# Tuning a nanobody against a heavy-metal-associated domain

The starting design was a 123-residue nanobody with no settled way of sitting on its target, a heavy-metal-associated domain-containing protein from Eubacteriales. Every structure and binding change described here was predicted by computer, not measured in a lab.

Target sequence: MKAVLKVSGMNDSTDIREIQNVISEIEGIIASEVALKKKEVTIIYNNMYVELESIIGRIEDLGYTVI

Starting nanobody: QVKLEESGGGSVQAGGSLRLSCAASGHIYSSDTMGWFRQVPGKEREGVARIRIGDGSTWYADSVRDRFTISQDNAKNTVYLQMNSLKLEDTAIYYCTLLRIIRGSVPTAVRVWGQGTQVTVSS

The predicted pose of the binder on its target:
Amino acid sequence: MKAVLKVSGMNDSTDIREIQNVISEIEGIIASEVALKKKEVTIIYNNMYVELESIIGRIEDLGYTVI
Amino acid sequence: QVKLEESGGGSVQAGGSLRLSCAASGHIYSSDTMGWFRQVPGKEREGVARIRIGDGSTWYADSVRDRFTISQDNAKNTVYLQMNSLKLEDTAIYYCTLLRIIRGSVPTAVRVWGQGTQVTVSS
Repeated sequence: MKAVLKVSGMNDSTDIREIQNVISEIEGIIASEVALKKKEVTIIYNNMYVELESIIGRIEDLGYTVI
Repeated sequence: QVKLEESGGGSVQAGGSLRLSCAASGHIYSSDTMGWFRQVPGKEREGVARIRIGDGSTWYADSVRDRFTISQDNAKNTVYLQMNSLKLEDTAIYYCTLLRIIRGSVPTAVRVWGQGTQVTVSS
């Protein structure tokens, strides 16, 4: 599965690192990319292991907002 | 399609309590997440609390943990935020929100916002 999320609150490379780190901890994640200027997070994941709602929740727990 | 209406905001002295309500119009799915964000003028919105409708699982920001409680009344399509032991720093516009995943070949996230309700905490 591929998802592209619009995420507010990302301002610099520290935010990129935090988001990528939390996503990489999730079982079923294949790849992720953060496009800071577009305010986008792209995620490739196995939906048999993880639901998109859970991935979004982990991002928002860090203080970001999926819009 | 879904519309959110907040109520229960107002002014209260520090240490006091308020209860916010958010009524949703339209169909609410068990996979939806409803919750509250708040915004101080000049700052970005920050998450306060959320609840997943189907299983009732909750999350709270650290700054409000043990003081605020989110709950739901599914018969009324309503989510509540009980705010106890209010502090000056809790002063903000509080927004109800709903997050829905639209299922398809490429799943997408849709977020709905309420109009906001002012909470003012004074000393």

Residues are numbered sequentially along each chain, not by an antibody scheme. Each mutant was built from and compared with the parent sequence, meaning the best design up to that point.

## CDR2 and CDR3, the binding loops

Arg50→His + Arg111→Met came out behind in the prediction. The swaps removed one arginine from CDR2 and another from CDR3. Neither version of the nanobody could be placed reliably, so there were no contacts to explain the difference.

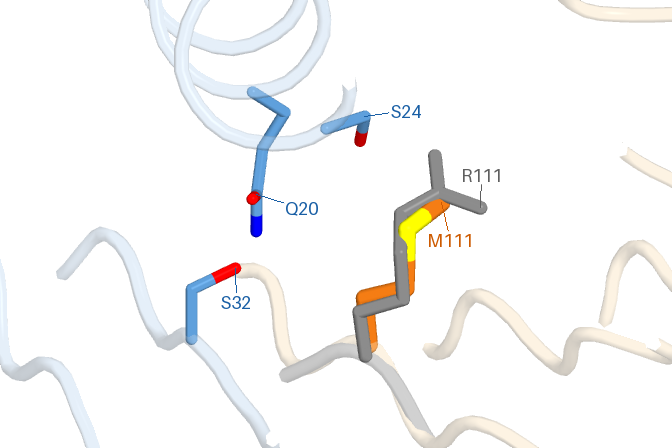
Arg111→Met near target Gln20, Ser24 and Ser32, with the old binder laid onto the new pose; close-ups show the old side chain in gray, the new one in orange and target residues in blue. Each close-up shows one of several predicted models, with close polar atoms joined by dashes; only those that persist from model to model count as bonds in the text.

Pro107→Lys was expected to enhance affinity greatly, and it became the parent sequence. The nanobody now had a well-defined position. Lys107, in CDR3, formed backbone hydrogen bonds with Lys2 and Val4 in the target's first strand and rested against target Met1, Ala3 and Leu52. Proline has no backbone NH to donate, so replacing it probably let the loop pair with that strand as in a β-sheet.

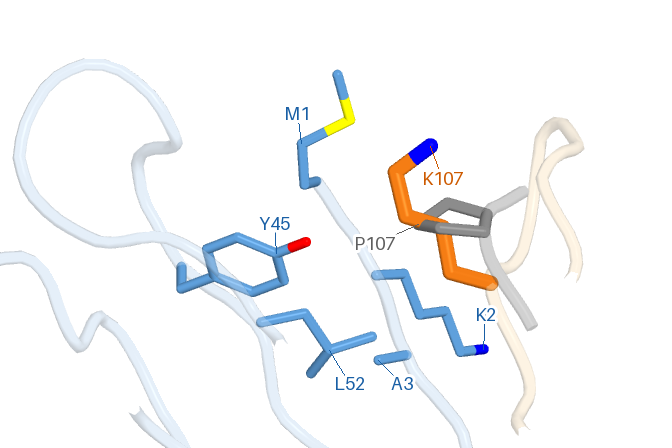
Pro107→Lys beside target Met1, Lys2, Ala3, Tyr45 and Leu52.

Arg50→Gly + Ser105→Ile was far less likely to bind, by the model, and its placement became uncertain. In the parent sequence, Arg50 reached a target helix, forming a salt bridge with Asp61, lying against Gly57 and hydrogen bonding to that glycine's backbone. Ser105 only grazed target Lys2. Losing the arginine seems the likelier cause, although the swaps were not separated.

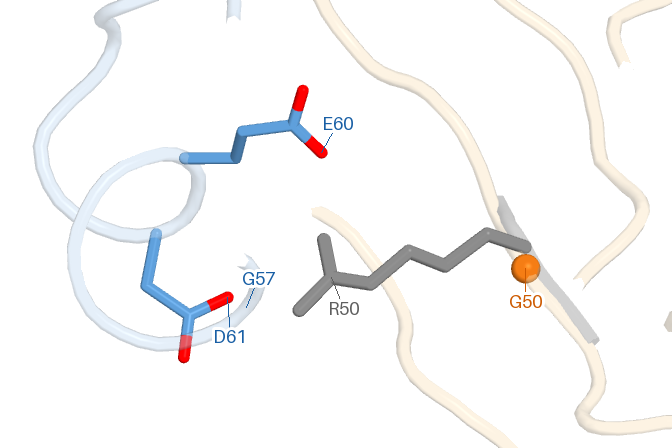
Arg50→Gly with target Gly57, Glu60 and Asp61.

Gly54→Ala left the prediction essentially unchanged and was not kept. Neither residue made a lasting contact from this CDR2 position. Elsewhere, the nanobody's Arg111 stopped leaning on target Thr65, at no evident cost.

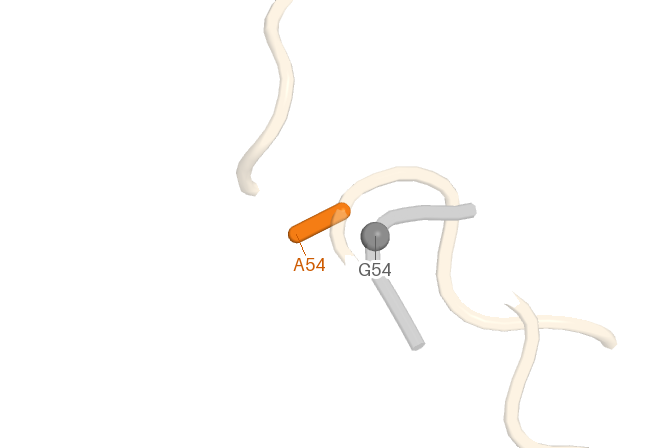
Gly54→Ala, with no target residue close enough to draw.

For Arg50→Leu + Leu99→Ile, the predicted effect was strongly negative, and the model could no longer place the nanobody. Leucine cannot supply Arg50's salt bridge or side-chain hydrogen bond. In CDR3, Leu99 had nestled against target Ile56, and isoleucine's branch nearer the backbone may have fitted less well. Either swap could have been responsible.

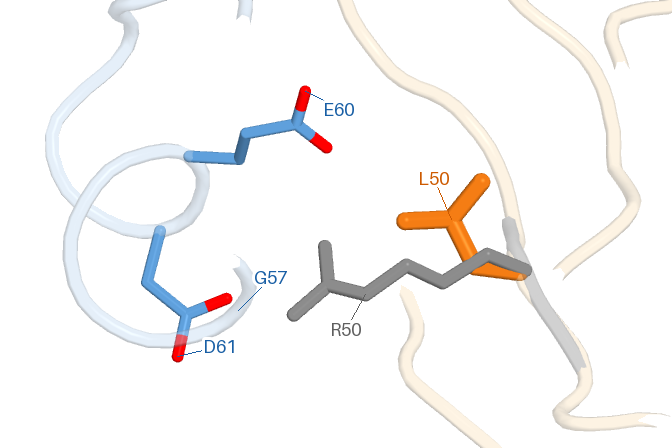
Arg50→Leu, laid onto the earlier design's pose, with target Gly57, Glu60 and Asp61.

## Around position 107 and over to CDR2

Val110→Glu made no real difference to predicted binding and was set aside. Neither side chain engaged the target consistently, which probably explains why a new charge was tolerated.

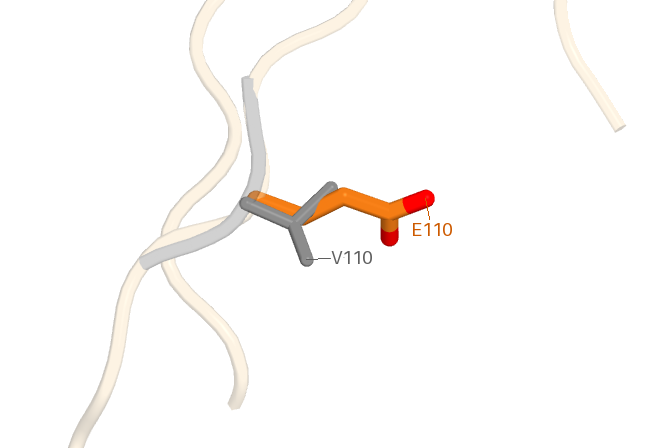
Val110→Glu, with no target residue near enough to show.

Val106→Gln + Thr108→Phe fell far behind in the prediction and lost its defined binding position. Val106 had lain along target Lys2, Ala3 and Val4, while Thr108 just brushed Val4. Valine and threonine both favor extended strands, so replacing them may have undermined the pairing at 107. Phenylalanine's bulk could also have interfered.

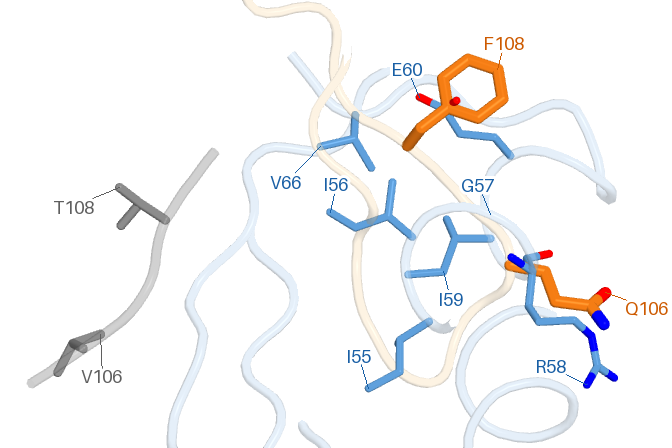
Val106→Gln + Thr108→Phe, laid onto the earlier design's pose, with target residues including Ile56, Glu60 and Val66.

Gly54→Ala + Lys107→Glu came out ahead in the prediction, and both swaps entered the parent sequence. Ala54 still had no steady partner and had been neutral alone, which points to Glu107. The glutamate kept the backbone bonds and the contact with target Met1, and it traded contacts with Ala3 and Leu52 for a hydrogen bond to Tyr45. That bond may have outweighed the losses, which also included nanobody Arg52 touching target Glu53 and nanobody Val106 touching target Ala3.

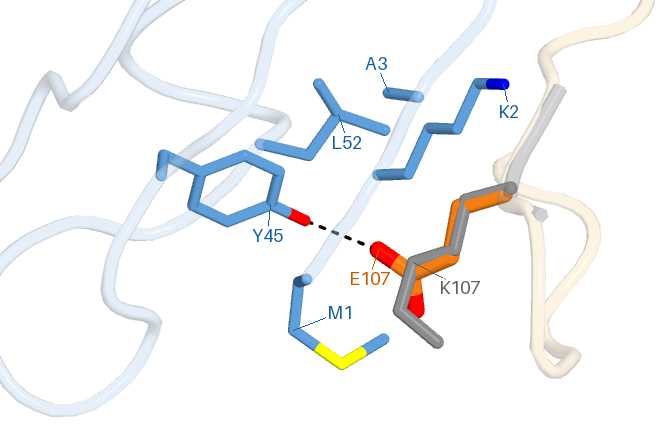
Lys107→Glu among target Met1, Lys2, Ala3, Tyr45 and Leu52.

With Ile53→Thr + Ala54→Gly, predicted affinity stayed about level, and the parent sequence stood. Neither CDR2 position held on to the target before or after. Nanobody Arg52 and Glu107 regained contact with target Glu53 and Ala3, respectively, without apparent benefit.

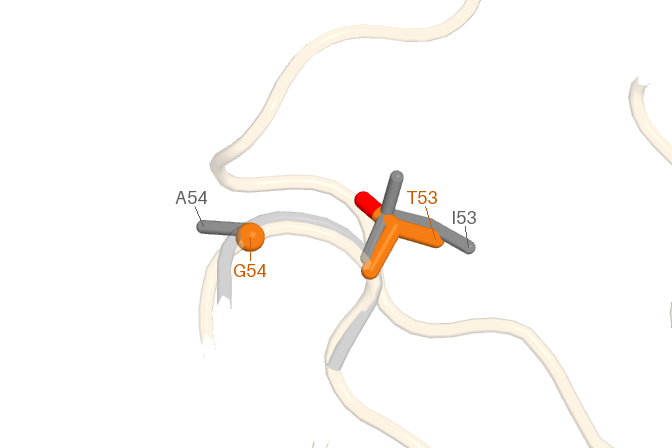
Ile53→Thr + Ala54→Gly, with no target residue within drawing range.

Trp59→Arg + Glu107→Gln was more likely to bind, by the model, and took over as the parent sequence. In CDR2, Trp59 had leaned on target Asp61 and hydrogen bonded to it. Arg59 made a salt bridge instead, a natural match for this acidic helix. Gln107 kept the backbone bonds but exchanged target Met1 and Tyr45 for Ala3 and Leu52, and nanobody Val106 recovered its contact with Ala3. Both swaps made the nanobody more positive opposite an acidic surface, and neither can be credited alone.

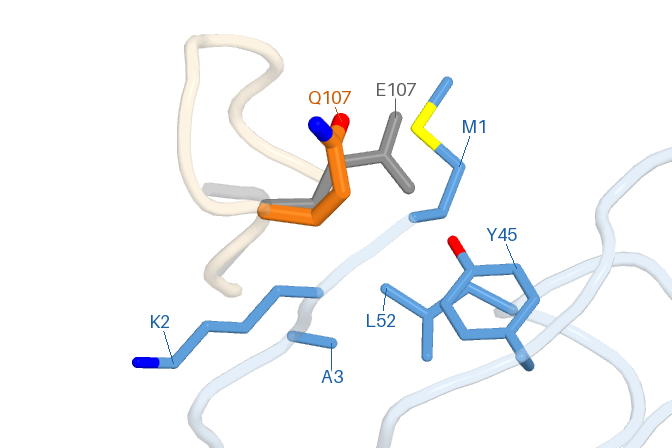
Glu107→Gln alongside target Met1, Lys2, Ala3, Tyr45 and Leu52.

## Facing the target's helix and strands

Arg52→Tyr + Ile101→Met was expected to reduce affinity sharply, and no dependable docking remained. Arg52 had formed a salt bridge with target Glu51 and a hydrogen bond with Ser54, while Ile101 sat against target Leu52 and Glu53. Tyrosine lacks the charge for that bridge, and flexible methionine may have fitted the helix less snugly.

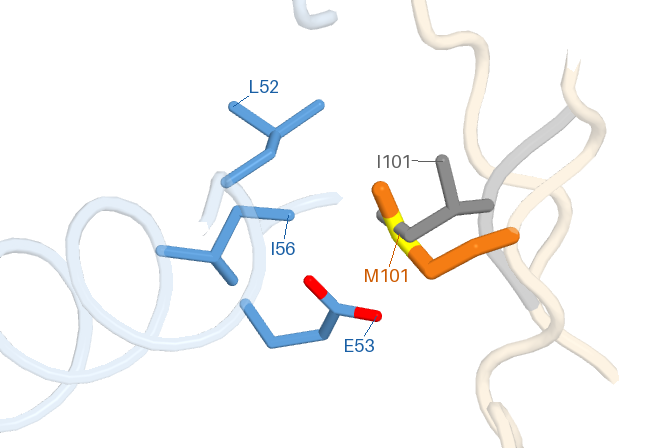
Ile101→Met, laid onto the earlier design's pose, with target Leu52, Glu53 and Ile56.

The predicted effect of Leu99→Val + Ala109→Trp was heavily negative, again leaving the nanobody without a clear position. Valine may have been too short to reach target Ile56 as Leu99 did. Ala109 had lightly touched target Leu5, Ile56, Val66 and Ile67, so it was surrounded by neighbors that perhaps left no room for tryptophan.

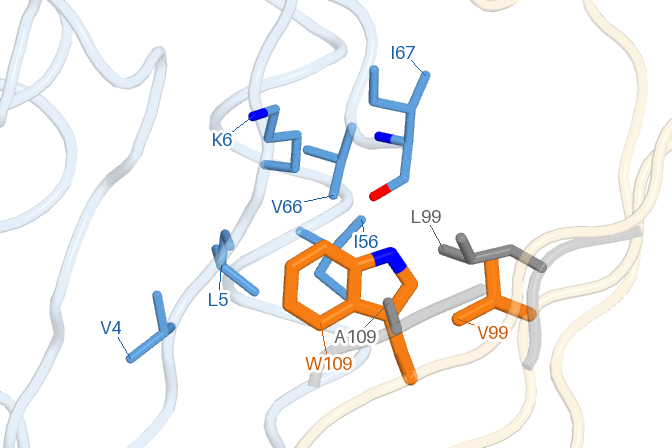
Leu99→Val + Ala109→Trp with target Val4, Leu5, Lys6, Ile56, Val66 and Ile67.

Val106→Ile finished about even in the prediction and was not adopted. Isoleucine covered the same target residues, Lys2, Ala3 and Val4. It shares valine's hydrophobic, β-branched character, which appears to suit this spot.

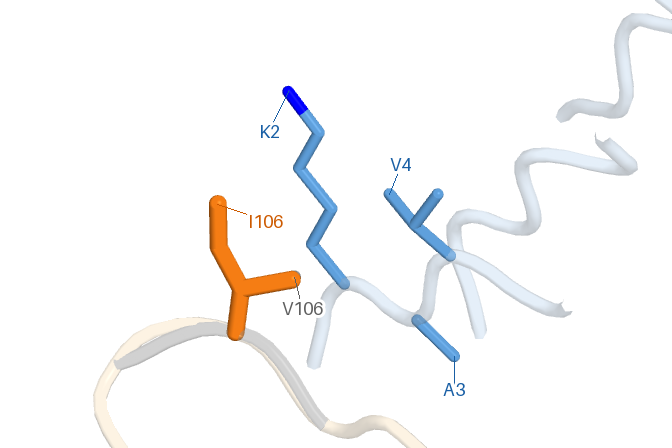
Val106→Ile against target Lys2, Ala3 and Val4.

Leu99→Gly left the nanobody much less likely to bind, by the model, with no reliable placement. This single swap showed that Leu99 mattered in its own right. Glycine offers no side chain to target Ile56 and may also have loosened the base of CDR3.

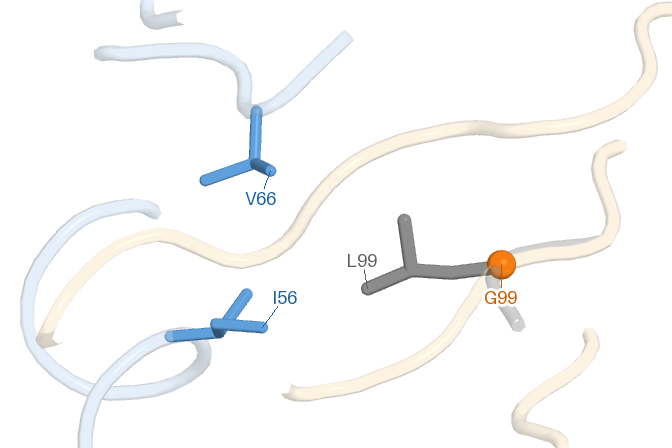
Leu99→Gly, laid onto the earlier design's pose, with target Ile56 and Val66.

## Charged contacts and the CDR3 loop

Arg59→Ser + Arg111→Lys was expected to reduce affinity. Ser59 lost the salt bridge to target Asp61 and found no replacement. Lys111 preserved Arg111's salt bridge to target Glu60 and hydrogen bond to the Val66 backbone, but it rested on Val66 instead of Thr65 and Ile67. The missing bridge is a plausible cause, though the altered packing may have contributed.

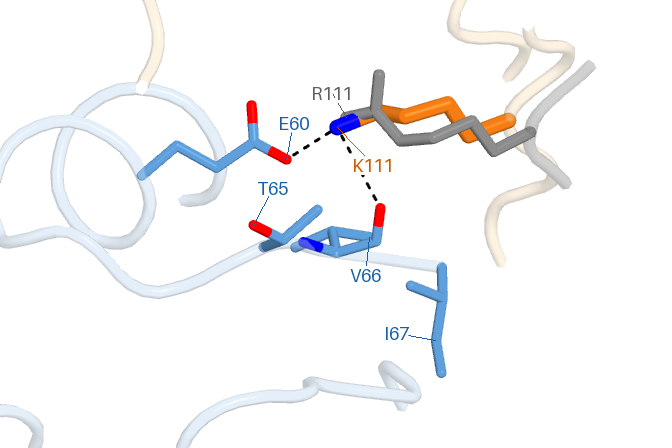
Arg111→Lys near target Glu60, Thr65, Val66 and Ile67.

Arg52→Lys + Ile101→Leu came out behind in the prediction. Leu101 retained the contacts with target Leu52 and Glu53, but Lys52 only skimmed Glu51 and Glu53, giving up the salt bridge and the hydrogen bond to Ser54. Nanobody Arg103 also lost its bridge to target Glu53. Arginine's reach and broad hydrogen-bonding tip may matter at 52 beyond its charge.

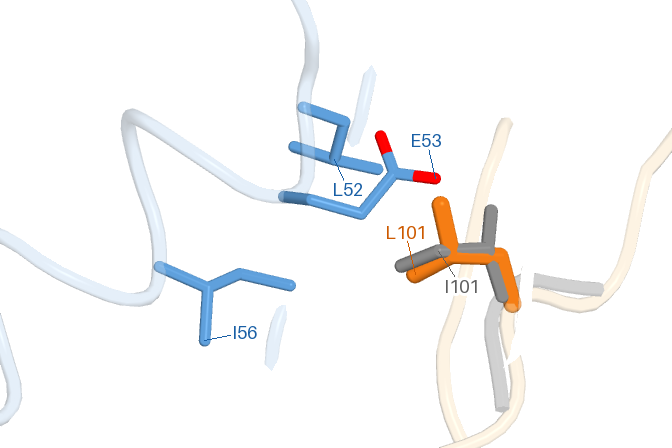
Ile101→Leu next to target Leu52, Glu53 and Ile56.

For Gln107→Ile, the predicted effect was large and negative. Yet isoleucine kept the backbone bonds to target Lys2 and Val4, still touched Ala3 and Leu52, and added Met1. The only loss was nanobody Val106's contact with Ala3, so the contacts do not explain a drop this size. The position may prefer a long side chain with a polar tip, as lysine, glutamate and glutamine all have.

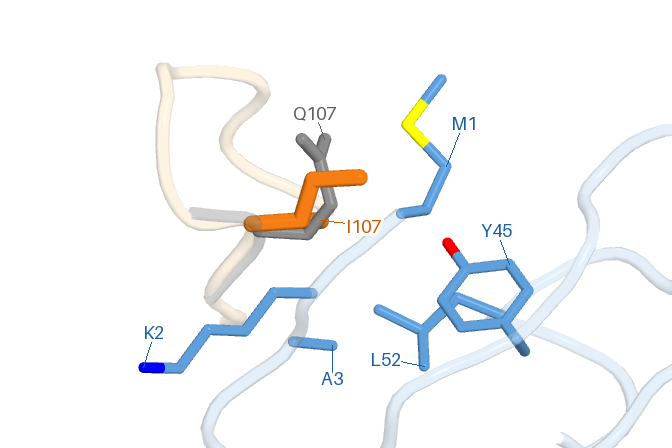
Gln107→Ile with target Met1, Lys2, Ala3, Tyr45 and Leu52.

## The whole interface

The best design overall carried Gly54→Ala + Trp59→Arg + Pro107→Gln. It came out far ahead of the start in the prediction and had a confidently modelled interface.

Final nanobody: QVKLEESGGGSVQAGGSLRLSCAASGHIYSSDTMGWFRQVPGKEREGVARIRIADGSTRYADSVRDRFTISQDNAKNTVYLQMNSLKLEDTAIYYCTLLRIIRGSVQTAVRVWGQGTQVTVSS

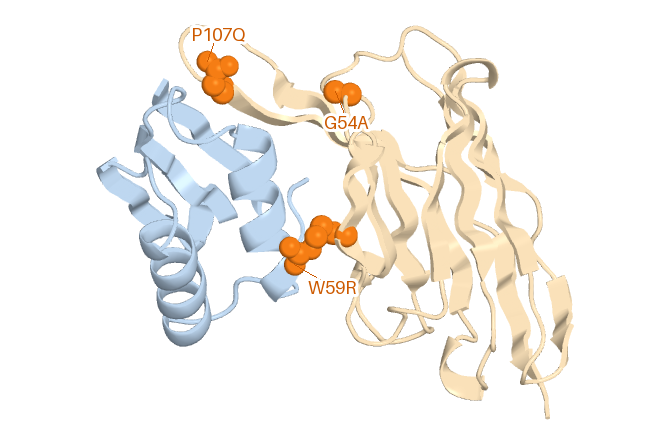
The final complex, with the target in pale blue, the nanobody in pale orange and side chains that differ from the start as orange spheres.

The predictions favor a binder whose backbone pairs with target Lys2 and Val4. That called for a long, polar residue at nanobody position 107, beside valine or isoleucine at 106. They also favor hydrophobic support: Leu99 on target Ile56, Ile101 on target Leu52 and Glu53, and framework Phe37 on target Thr65.

The target's acidic face was best matched by arginines. Nanobody Arg50 and Arg59 met Asp61, Arg52 met Glu51, Arg103 met Glu53, and Arg111 met Glu60. Nanobody positions 53, 54 and 110 made no steady contacts and tolerated the swaps tried.

The clearest things to avoid, by the model, are proline or isoleucine at 107 and glycine at 99. Replacing the interface arginines, putting glutamine at 106 or adding bulky aromatics at 108 or 109 also looks unfavorable, though that evidence came only from paired swaps.